A lone arginine, set in a loop just after a pair of cysteines, is the only basic residue in this binding site on UPF0434 protein GEU93_05690, from Actinomycetes. Around it lie a short leucine-rich helix, a hydrophobic loop and a few acidic side chains.

The target sequence: MNVDPGLLEILVCPACRAGLAVNEDTSELLCTGCGLAFPVHDDIPVLLVDEARRPDDESASDETAARPDDQGE

The binder is an antibody Fv, which starts as: VH: EVQLVQSGAEVKKPGSSVKVSCKASGYDFDKYYMHWVRQAPGQGLEWIGEIPSFAVLLNYNQKFKDRATLTVDKSTSTAYMELSSLRSEDTAVYYCARATAKGRRLYGMDIWGQGTLVTVSS VL: DIQMTQSPSSVSASVGDRVTITCKASQGIGDSLAWYQQKPGKSPKLLIYAADNLESGVPSRFSDSGSGTDFTLTISSLQPEDFATYFCQQYKSVPETFGGGTKVEIK

Predicted complex (target, then binder):
Amino acid sequence: MNVDPGLLEILVCPACRAGLAVNEDTSELLCTGCGLAFPVHDDIPVLLVDEARRPDDESASDETAARPDDQGE
Amino acid sequence: EVQLVQSGAEVKKPGSSVKVSCKASGYDFDKYYMHWVRQAPGQGLEWIGEIPSFAVLLNYNQKFKDRATLTVDKSTSTAYMELSSLRSEDTAVYYCARATAKGRRLYGMDIWGQGTLVTVSS
Amino acid sequence: DIQMTQSPSSVSASVGDRVTITCKASQGIGDSLAWYQQKPGKSPKLLIYAADNLESGVPSRFSDSGSGTDFTLTISSLQPEDFATYFCQQYKSVPETFGGGTKVEIK
């Protein structure tokens, strides 16, 4: 995928407002705060929470692998 | 001069759709998110959603998830908000406003359009 | 959703008075708070962003204090042009939400 680095610098996670990291292997933008992974289709980020891959889709047990809800700062 | 200029007022029937335009000038359109906010008569402000200039979409208030569509046309530096299945409670002034993220620190909405009154009545 | 509770809903004050408006978030928002002024028939105008940053061109009589969940907008010496409705806004999480507004009336 080819997303303009300048645009990546200004993009934030739509759920938690943390920065996004590129995963070239999966063509995703990974939220560094909550772990949601957003698809990139034809070099266009799809920043939709409803279409994001969750870091662990067992919501009741997600307390050790990621911090999807960091409200501290 | 930084400006957001919105399309004119609209009168709509229930069940129809409206598309409001917001033309930006005087700044680098790609460096800012565009937000949409509405205000019913005599009431407070309600956030509809946000779109960066290059994304298909966005982040939106779940209240509108099935009815609101935000788009941009980078070639004209114009943002659009479309709201479908209009109801009388959608009567409001609709604003576009720009904001940006800078080092994970989001700024407020520093420039607002003049507002577009959408009246939904039978 | 983070609820923003703003009080009072209205205040009547004289020119020169100190006016305070409070805004409470239902969850911690750090410093992701803005204040807006809106005059009748006009768009909102940004006064303060990131809780403690005065927007360019805004008079220094406007200030914010607080953090986390409790924020206060202060107008240190009310002027005739300060007659308006004031809104707080959180932008920490989605959806972004506004306080219900405070109408400031000049006696």

Residues are numbered sequentially along each chain, not by an antibody scheme. Antibody positions carry the label VH or VL. All structures and effects described here are computed predictions, and none has been checked by experiment.

Predicted binding strength for the VH Val56Ile mutant, in CDR-H2, seems level with that of the starting design. The mutation adds one carbon to a branched hydrophobic side chain. Neither antibody can be placed reliably on the target, so there are no contacts to compare, and the starting design remains the parent sequence.

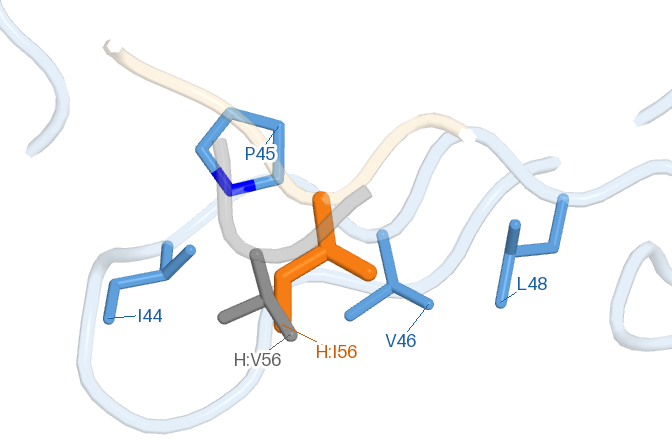
VH Val56Ile, with the old side chain in gray, the new one in orange, and target Ile44, Pro45, Val46 and Leu48 in blue. Here and below, any dashes link polar atoms that lie close in one sampled model; the text counts only contacts that most of the models share.

For VH Pro52Leu, also in CDR-H2, predicted affinity rises sharply. The complex now takes on a defined arrangement, yet the leucine only grazes target Ile10 and Leu11, too little to explain the gain. Proline restricts the backbone and lacks an amide hydrogen, so its removal may let the loop adopt a shape that fits. This mutant becomes the parent sequence.

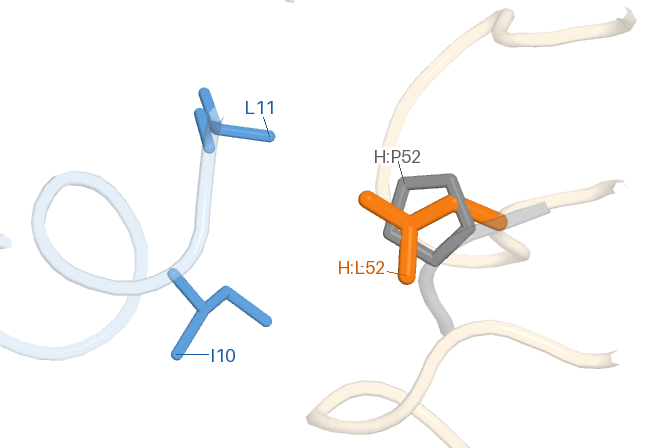
VH Pro52Leu with target Ile10 and Leu11.

Between the parent sequence and VL Val94Trp, in CDR-L3, the better predicted binder is the parent. Valine lightly brushes target Pro14, Ala15 and Arg17, whereas tryptophan rests firmly against them. However, VH Asn59 loses its hydrogen bond to the target Pro14 backbone, and framework VH Lys65 loses its salt bridge with target Asp50. The large ring appears to gain local packing at the expense of polar contacts elsewhere.

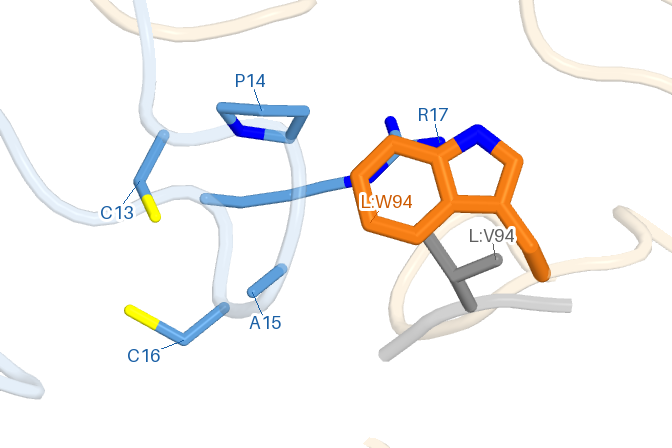
VL Val94Trp with the target segment from Cys13 to Arg17.

Modelling VH Val56Ile again, now alongside VH Leu52, places it level with the parent sequence, which is kept. Both residues form main-chain hydrogen bonds with target Pro45 and Leu47 and lie against Val46 and Leu48. Isoleucine also reaches target Ile44, to no evident benefit, which suggests that valine already supplies the packing needed.

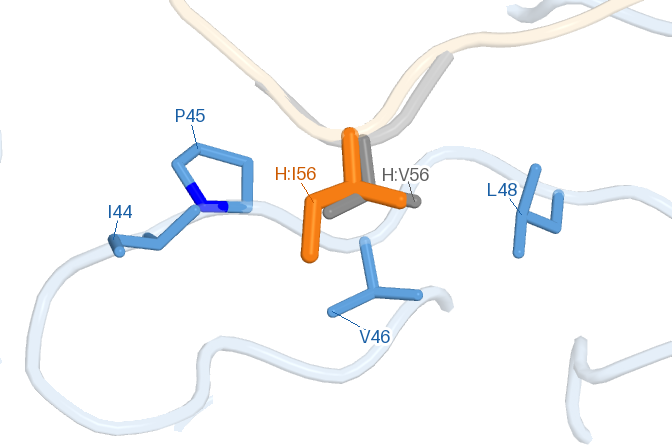
VH Val56Ile with target Ile44, Pro45, Val46 and Leu48.

Swapping in VL Glu96Tyr, in CDR-L3, is expected to leave the antibody a weaker binder. Glutamate forms a salt bridge with target Arg17, while tyrosine merely leans on it. A neutral ring seems a poor substitute for a complementary charge.

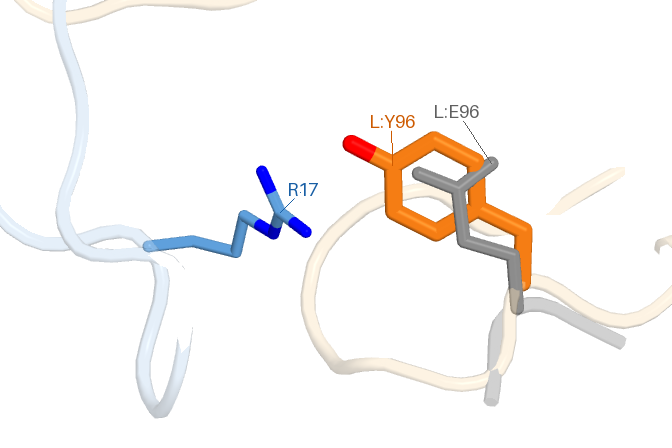
VL Glu96Tyr with target Arg17.

For VH Ala55Asp, in CDR-H2, predicted binding is lower. Alanine sits against target Pro45, but aspartate finds no lasting partner. VH Lys31 and VH Phe54 come away from target Leu7, and VH Val56 loses its backbone bond to target Pro45. New packing of VH Leu57 on target Pro14 and VL Glu96 on target Arg17 does not compensate. A carboxylate is costly to strip of water and probably unsettles this nonpolar patch.

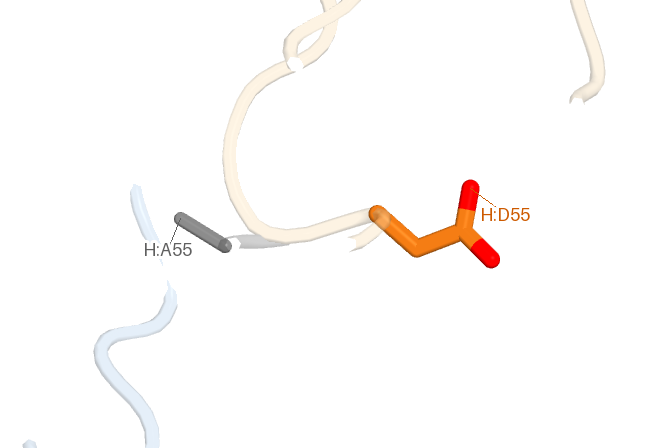
VH Ala55Asp, with the old binder laid onto the new pose and no target residue near enough to draw.

With VH Ala55Val, modelled binding strength seems higher than for the parent sequence. Valine keeps the contact with target Pro45 and extends to Leu7, linking the hydrophobic loop to the helix. Elsewhere, VH Arg104 gains a salt bridge with target Glu9, while VH Lys31 leaves target Leu7. Taken with the aspartate result, this suggests a preference for modest nonpolar bulk. The mutation is carried forward.

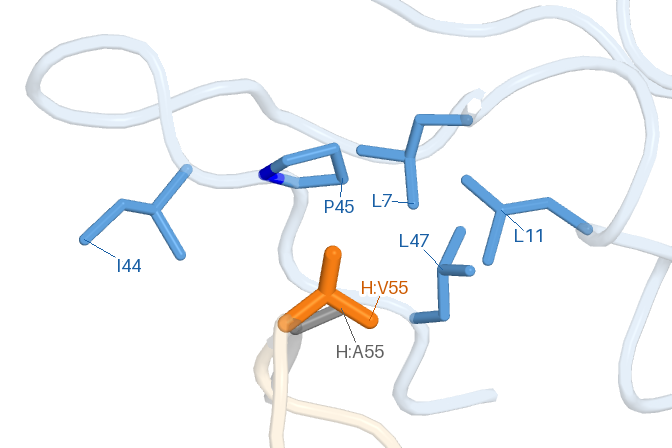
VH Ala55Val with target Leu7, Leu11, Ile44, Pro45 and Leu47.

For VH Arg104Lys, in CDR-H3, computed affinity stays level. Like arginine, lysine lies against target Glu9, pairs with its backbone and hydrogen-bonds to the backbone of target Leu20. It gives up the Glu9 salt bridge and adds packing on target Gly19. The exchange appears roughly even, and arginine is retained.

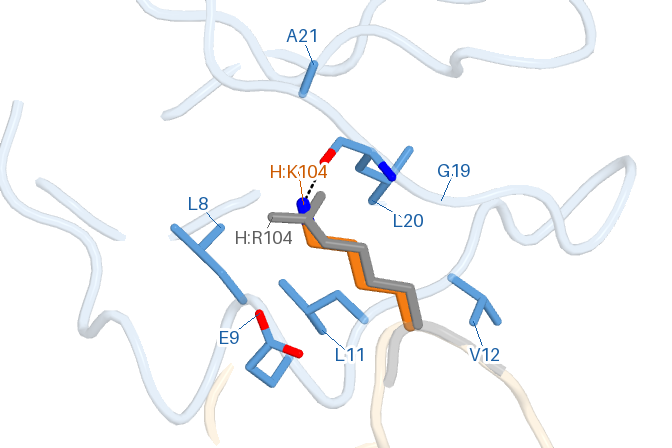
VH Arg104Lys with target residues including Glu9, Gly19 and Leu20.

Of the parent sequence and the CDR-H3 mutant VH Leu106Gln, the parent is predicted to bind better. Leucine nestles against target Val12 and Arg17, whereas glutamine only skims Arg17. VH Gly103 also loses its backbone bond to target Glu9, and VH Arg104 loses both its salt bridge and its bond to target Leu20. The nonpolar side chain may help hold the whole loop in place.

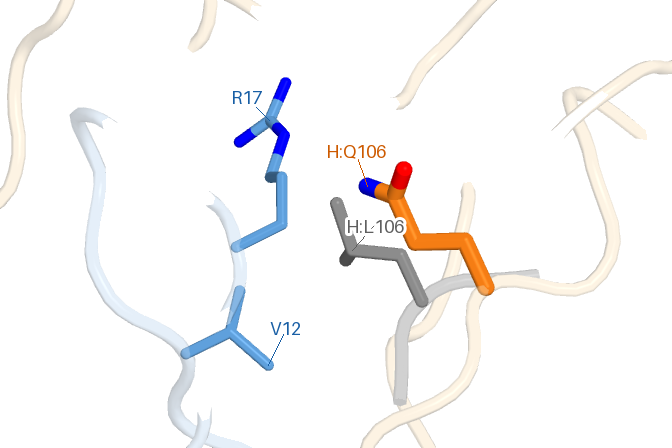
VH Leu106Gln with target Val12 and Arg17.

The prediction for VH Asn59Tyr, in CDR-H2, places it far below the parent sequence. Asparagine fits against target Pro14 and hydrogen-bonds to its backbone. With tyrosine, the complex no longer has a dependable geometry. The much longer aromatic side chain probably cannot reproduce the small amide's close fit.

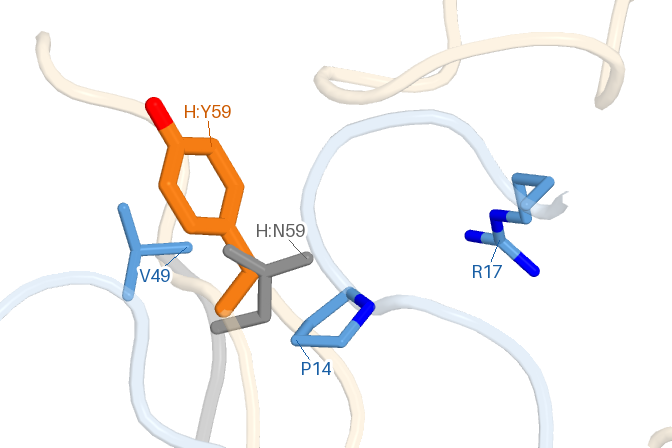
VH Asn59Tyr with target Pro14, Arg17 and Val49.

Introducing VH Arg105Phe into CDR-H3 is predicted to weaken binding. Arginine makes only glancing contact with target Val12, and phenylalanine makes none that persists. The larger change is next door, where VH Arg104 loses its backbone bond, packing and salt bridge with target Glu9. VH Arg105 may therefore matter mainly through the conformation of the loop.

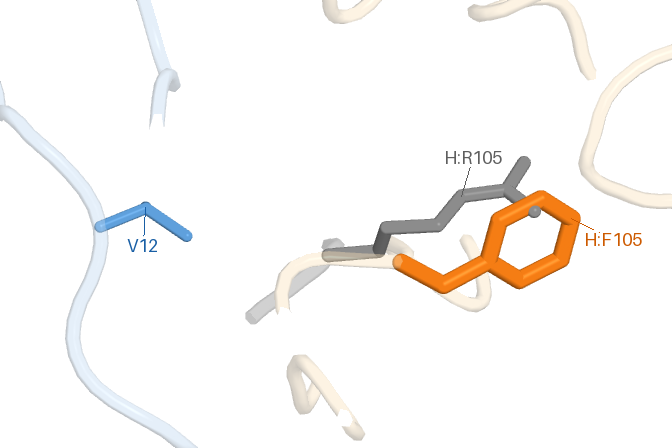
VH Arg105Phe with target Val12.

For VH Arg104Tyr, computed binding is steady. Arginine's bonds to target Glu9 and Leu20 give way to faint contacts with target Val12, Arg17, Ala18 and Gly19. The contacts do not explain why this costs so little, though the lysine result also points to a tolerant position. The parent sequence is unchanged.

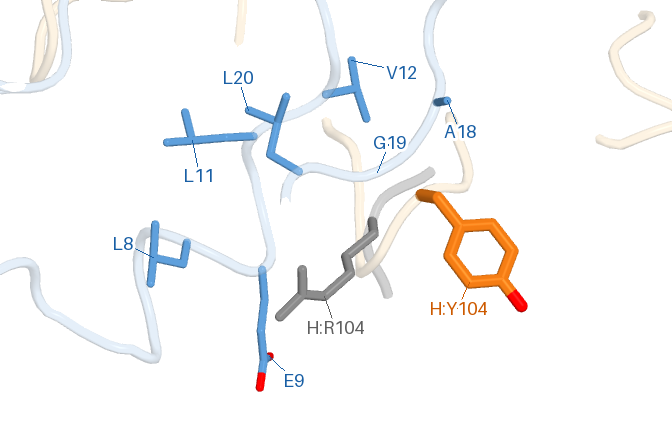
VH Arg104Tyr with target residues including Glu9, Val12, Ala18, Gly19 and Leu20.

Predicted binding strength for VH Tyr33Ile, in CDR-H1, seems far lower than for the parent sequence. Tyrosine hydrogen-bonds to the backbone of target Ile10 and Val12. Isoleucine, shorter and without a hydroxyl, keeps no stable contact. VH Asn59 also loses its bond to target Pro14, and VH Arg104 its packing and salt bridge with target Glu9. The tyrosine appears to be an anchor on which neighbouring loops depend.

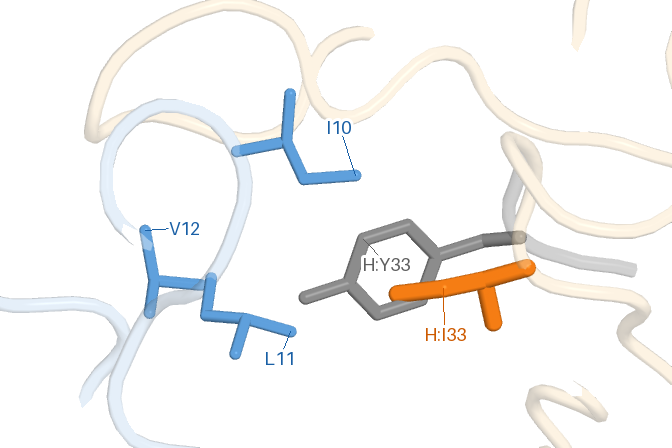
VH Tyr33Ile with target Ile10, Leu11 and Val12.

For VH Leu57Tyr, in CDR-H2, modelled affinity rises. Leucine meets target Leu47, while tyrosine spans both Leu47 and Pro14. Aromatic rings sit well against proline, which may underlie the gain. Target Arg17 is also held more closely, gaining a hydrogen bond with the VL Tyr91 backbone and packing from VL Glu96. This mutant becomes the parent sequence.

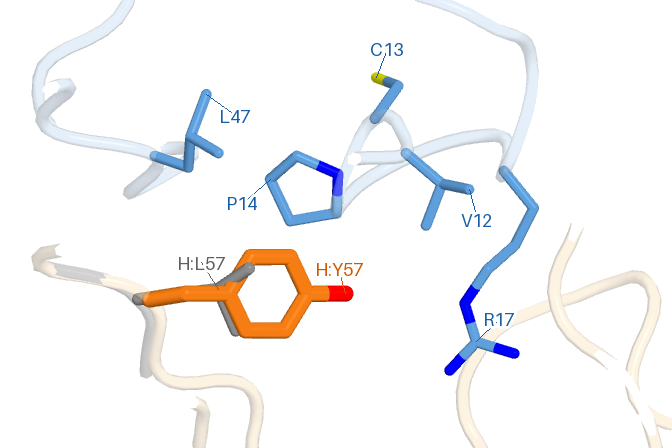
VH Leu57Tyr with target Val12, Cys13, Pro14, Arg17 and Leu47.

When VL Val94Trp is compared with this new parent sequence, the parent is by far the better predicted binder. Tryptophan again turns slight contact with target Pro14 and Arg17 into firm packing, and VH Val55 now reaches target Leu11. But VH Glu50 loses its salt bridge with target Arg17, VH Asn59 its packing on target Pro14, and VH Gly103 its backbone bond to target Glu9. In both backgrounds, bulk here seems to displace VH contacts.

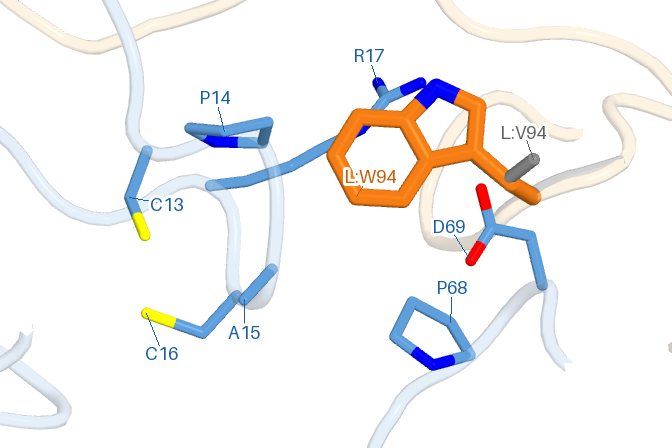
VL Val94Trp, with the old binder laid onto the new pose, beside target Cys13 to Arg17, Pro68 and Asp69.

Modelling puts VH Tyr33Phe below the parent sequence. Removing the hydroxyl abolishes the hydrogen bonds to target Ile10 and Val12, and the ring, formerly snug against Ile10, only brushes these residues. VH Gly103 loses its backbone bond to target Glu9 as well. The penalty is milder than with isoleucine, although the backgrounds differ, so both ring and hydroxyl probably contribute.

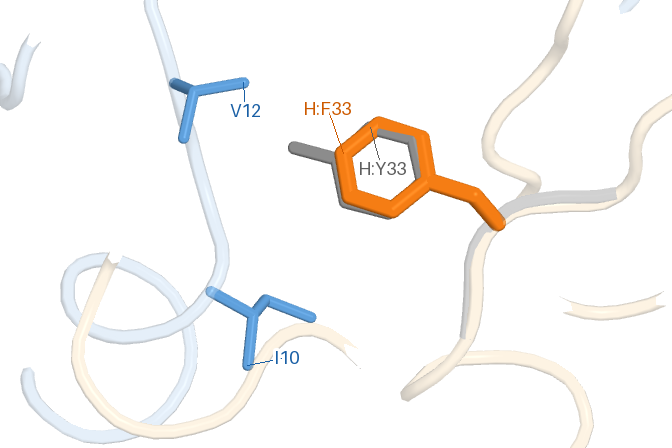
VH Tyr33Phe, with the old binder laid onto the new pose, beside target Ile10 and Val12.

Swapping in VH Arg104Lys, now with VH Tyr57 present, is expected to leave an equally good binder. Lysine again preserves the hydrogen bonds to target Glu9 and Leu20 and trades the salt bridge for contact with target Gly19. That salt bridge seems dispensable, and the parent sequence stands.

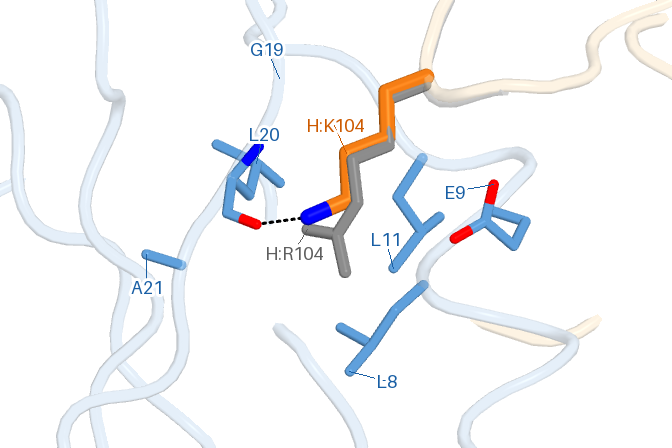
VH Arg104Lys with target Leu8, Glu9, Leu11, Gly19, Leu20 and Ala21.

The best design overall is VH Pro52Leu/Ala55Val/Leu57Tyr, with every mutation in CDR-H2. It is predicted to bind far better than the starting antibody, and its interface is modelled with confidence.

Its sequence: VH: EVQLVQSGAEVKKPGSSVKVSCKASGYDFDKYYMHWVRQAPGQGLEWIGEILSFVVYLNYNQKFKDRATLTVDKSTSTAYMELSSLRSEDTAVYYCARATAKGRRLYGMDIWGQGTLVTVSS VL: DIQMTQSPSSVSASVGDRVTITCKASQGIGDSLAWYQQKPGKSPKLLIYAADNLESGVPSRFSDSGSGTDFTLTISSLQPEDFATYFCQQYKSVPETFGGGTKVEIK

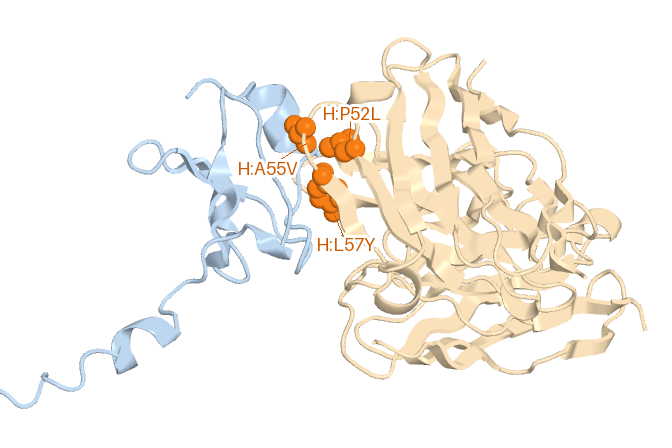
The whole final complex, with the target in pale blue, the binder in pale orange and the VH Pro52Leu/Ala55Val/Leu57Tyr side chains as orange spheres.

Against this target, the predictions favor a CDR-H2 that pairs with the backbone of the hydrophobic loop and covers the nonpolar surface nearby. That means leucine rather than proline at VH 52, a small branched hydrophobe at VH 55, valine or isoleucine at VH 56, and tyrosine at VH 57 to span target Pro14 and Leu47. They also favor keeping VH Tyr33 and VH Asn59, whose side chains bond to the target backbone. Target Arg17 is best met by the acidic VH Glu50 and VL Glu96, with nonpolar VH Leu106 alongside.

VH 104 accepts arginine, lysine or tyrosine, whereas VH 105 fares better with arginine than with phenylalanine. The predictions disfavor negative charge at VH 55, a polar replacement at VH 106, and large rings at VH 59 or VL 94. Added packing seems to help only when the surrounding hydrogen bonds and salt bridges survive it.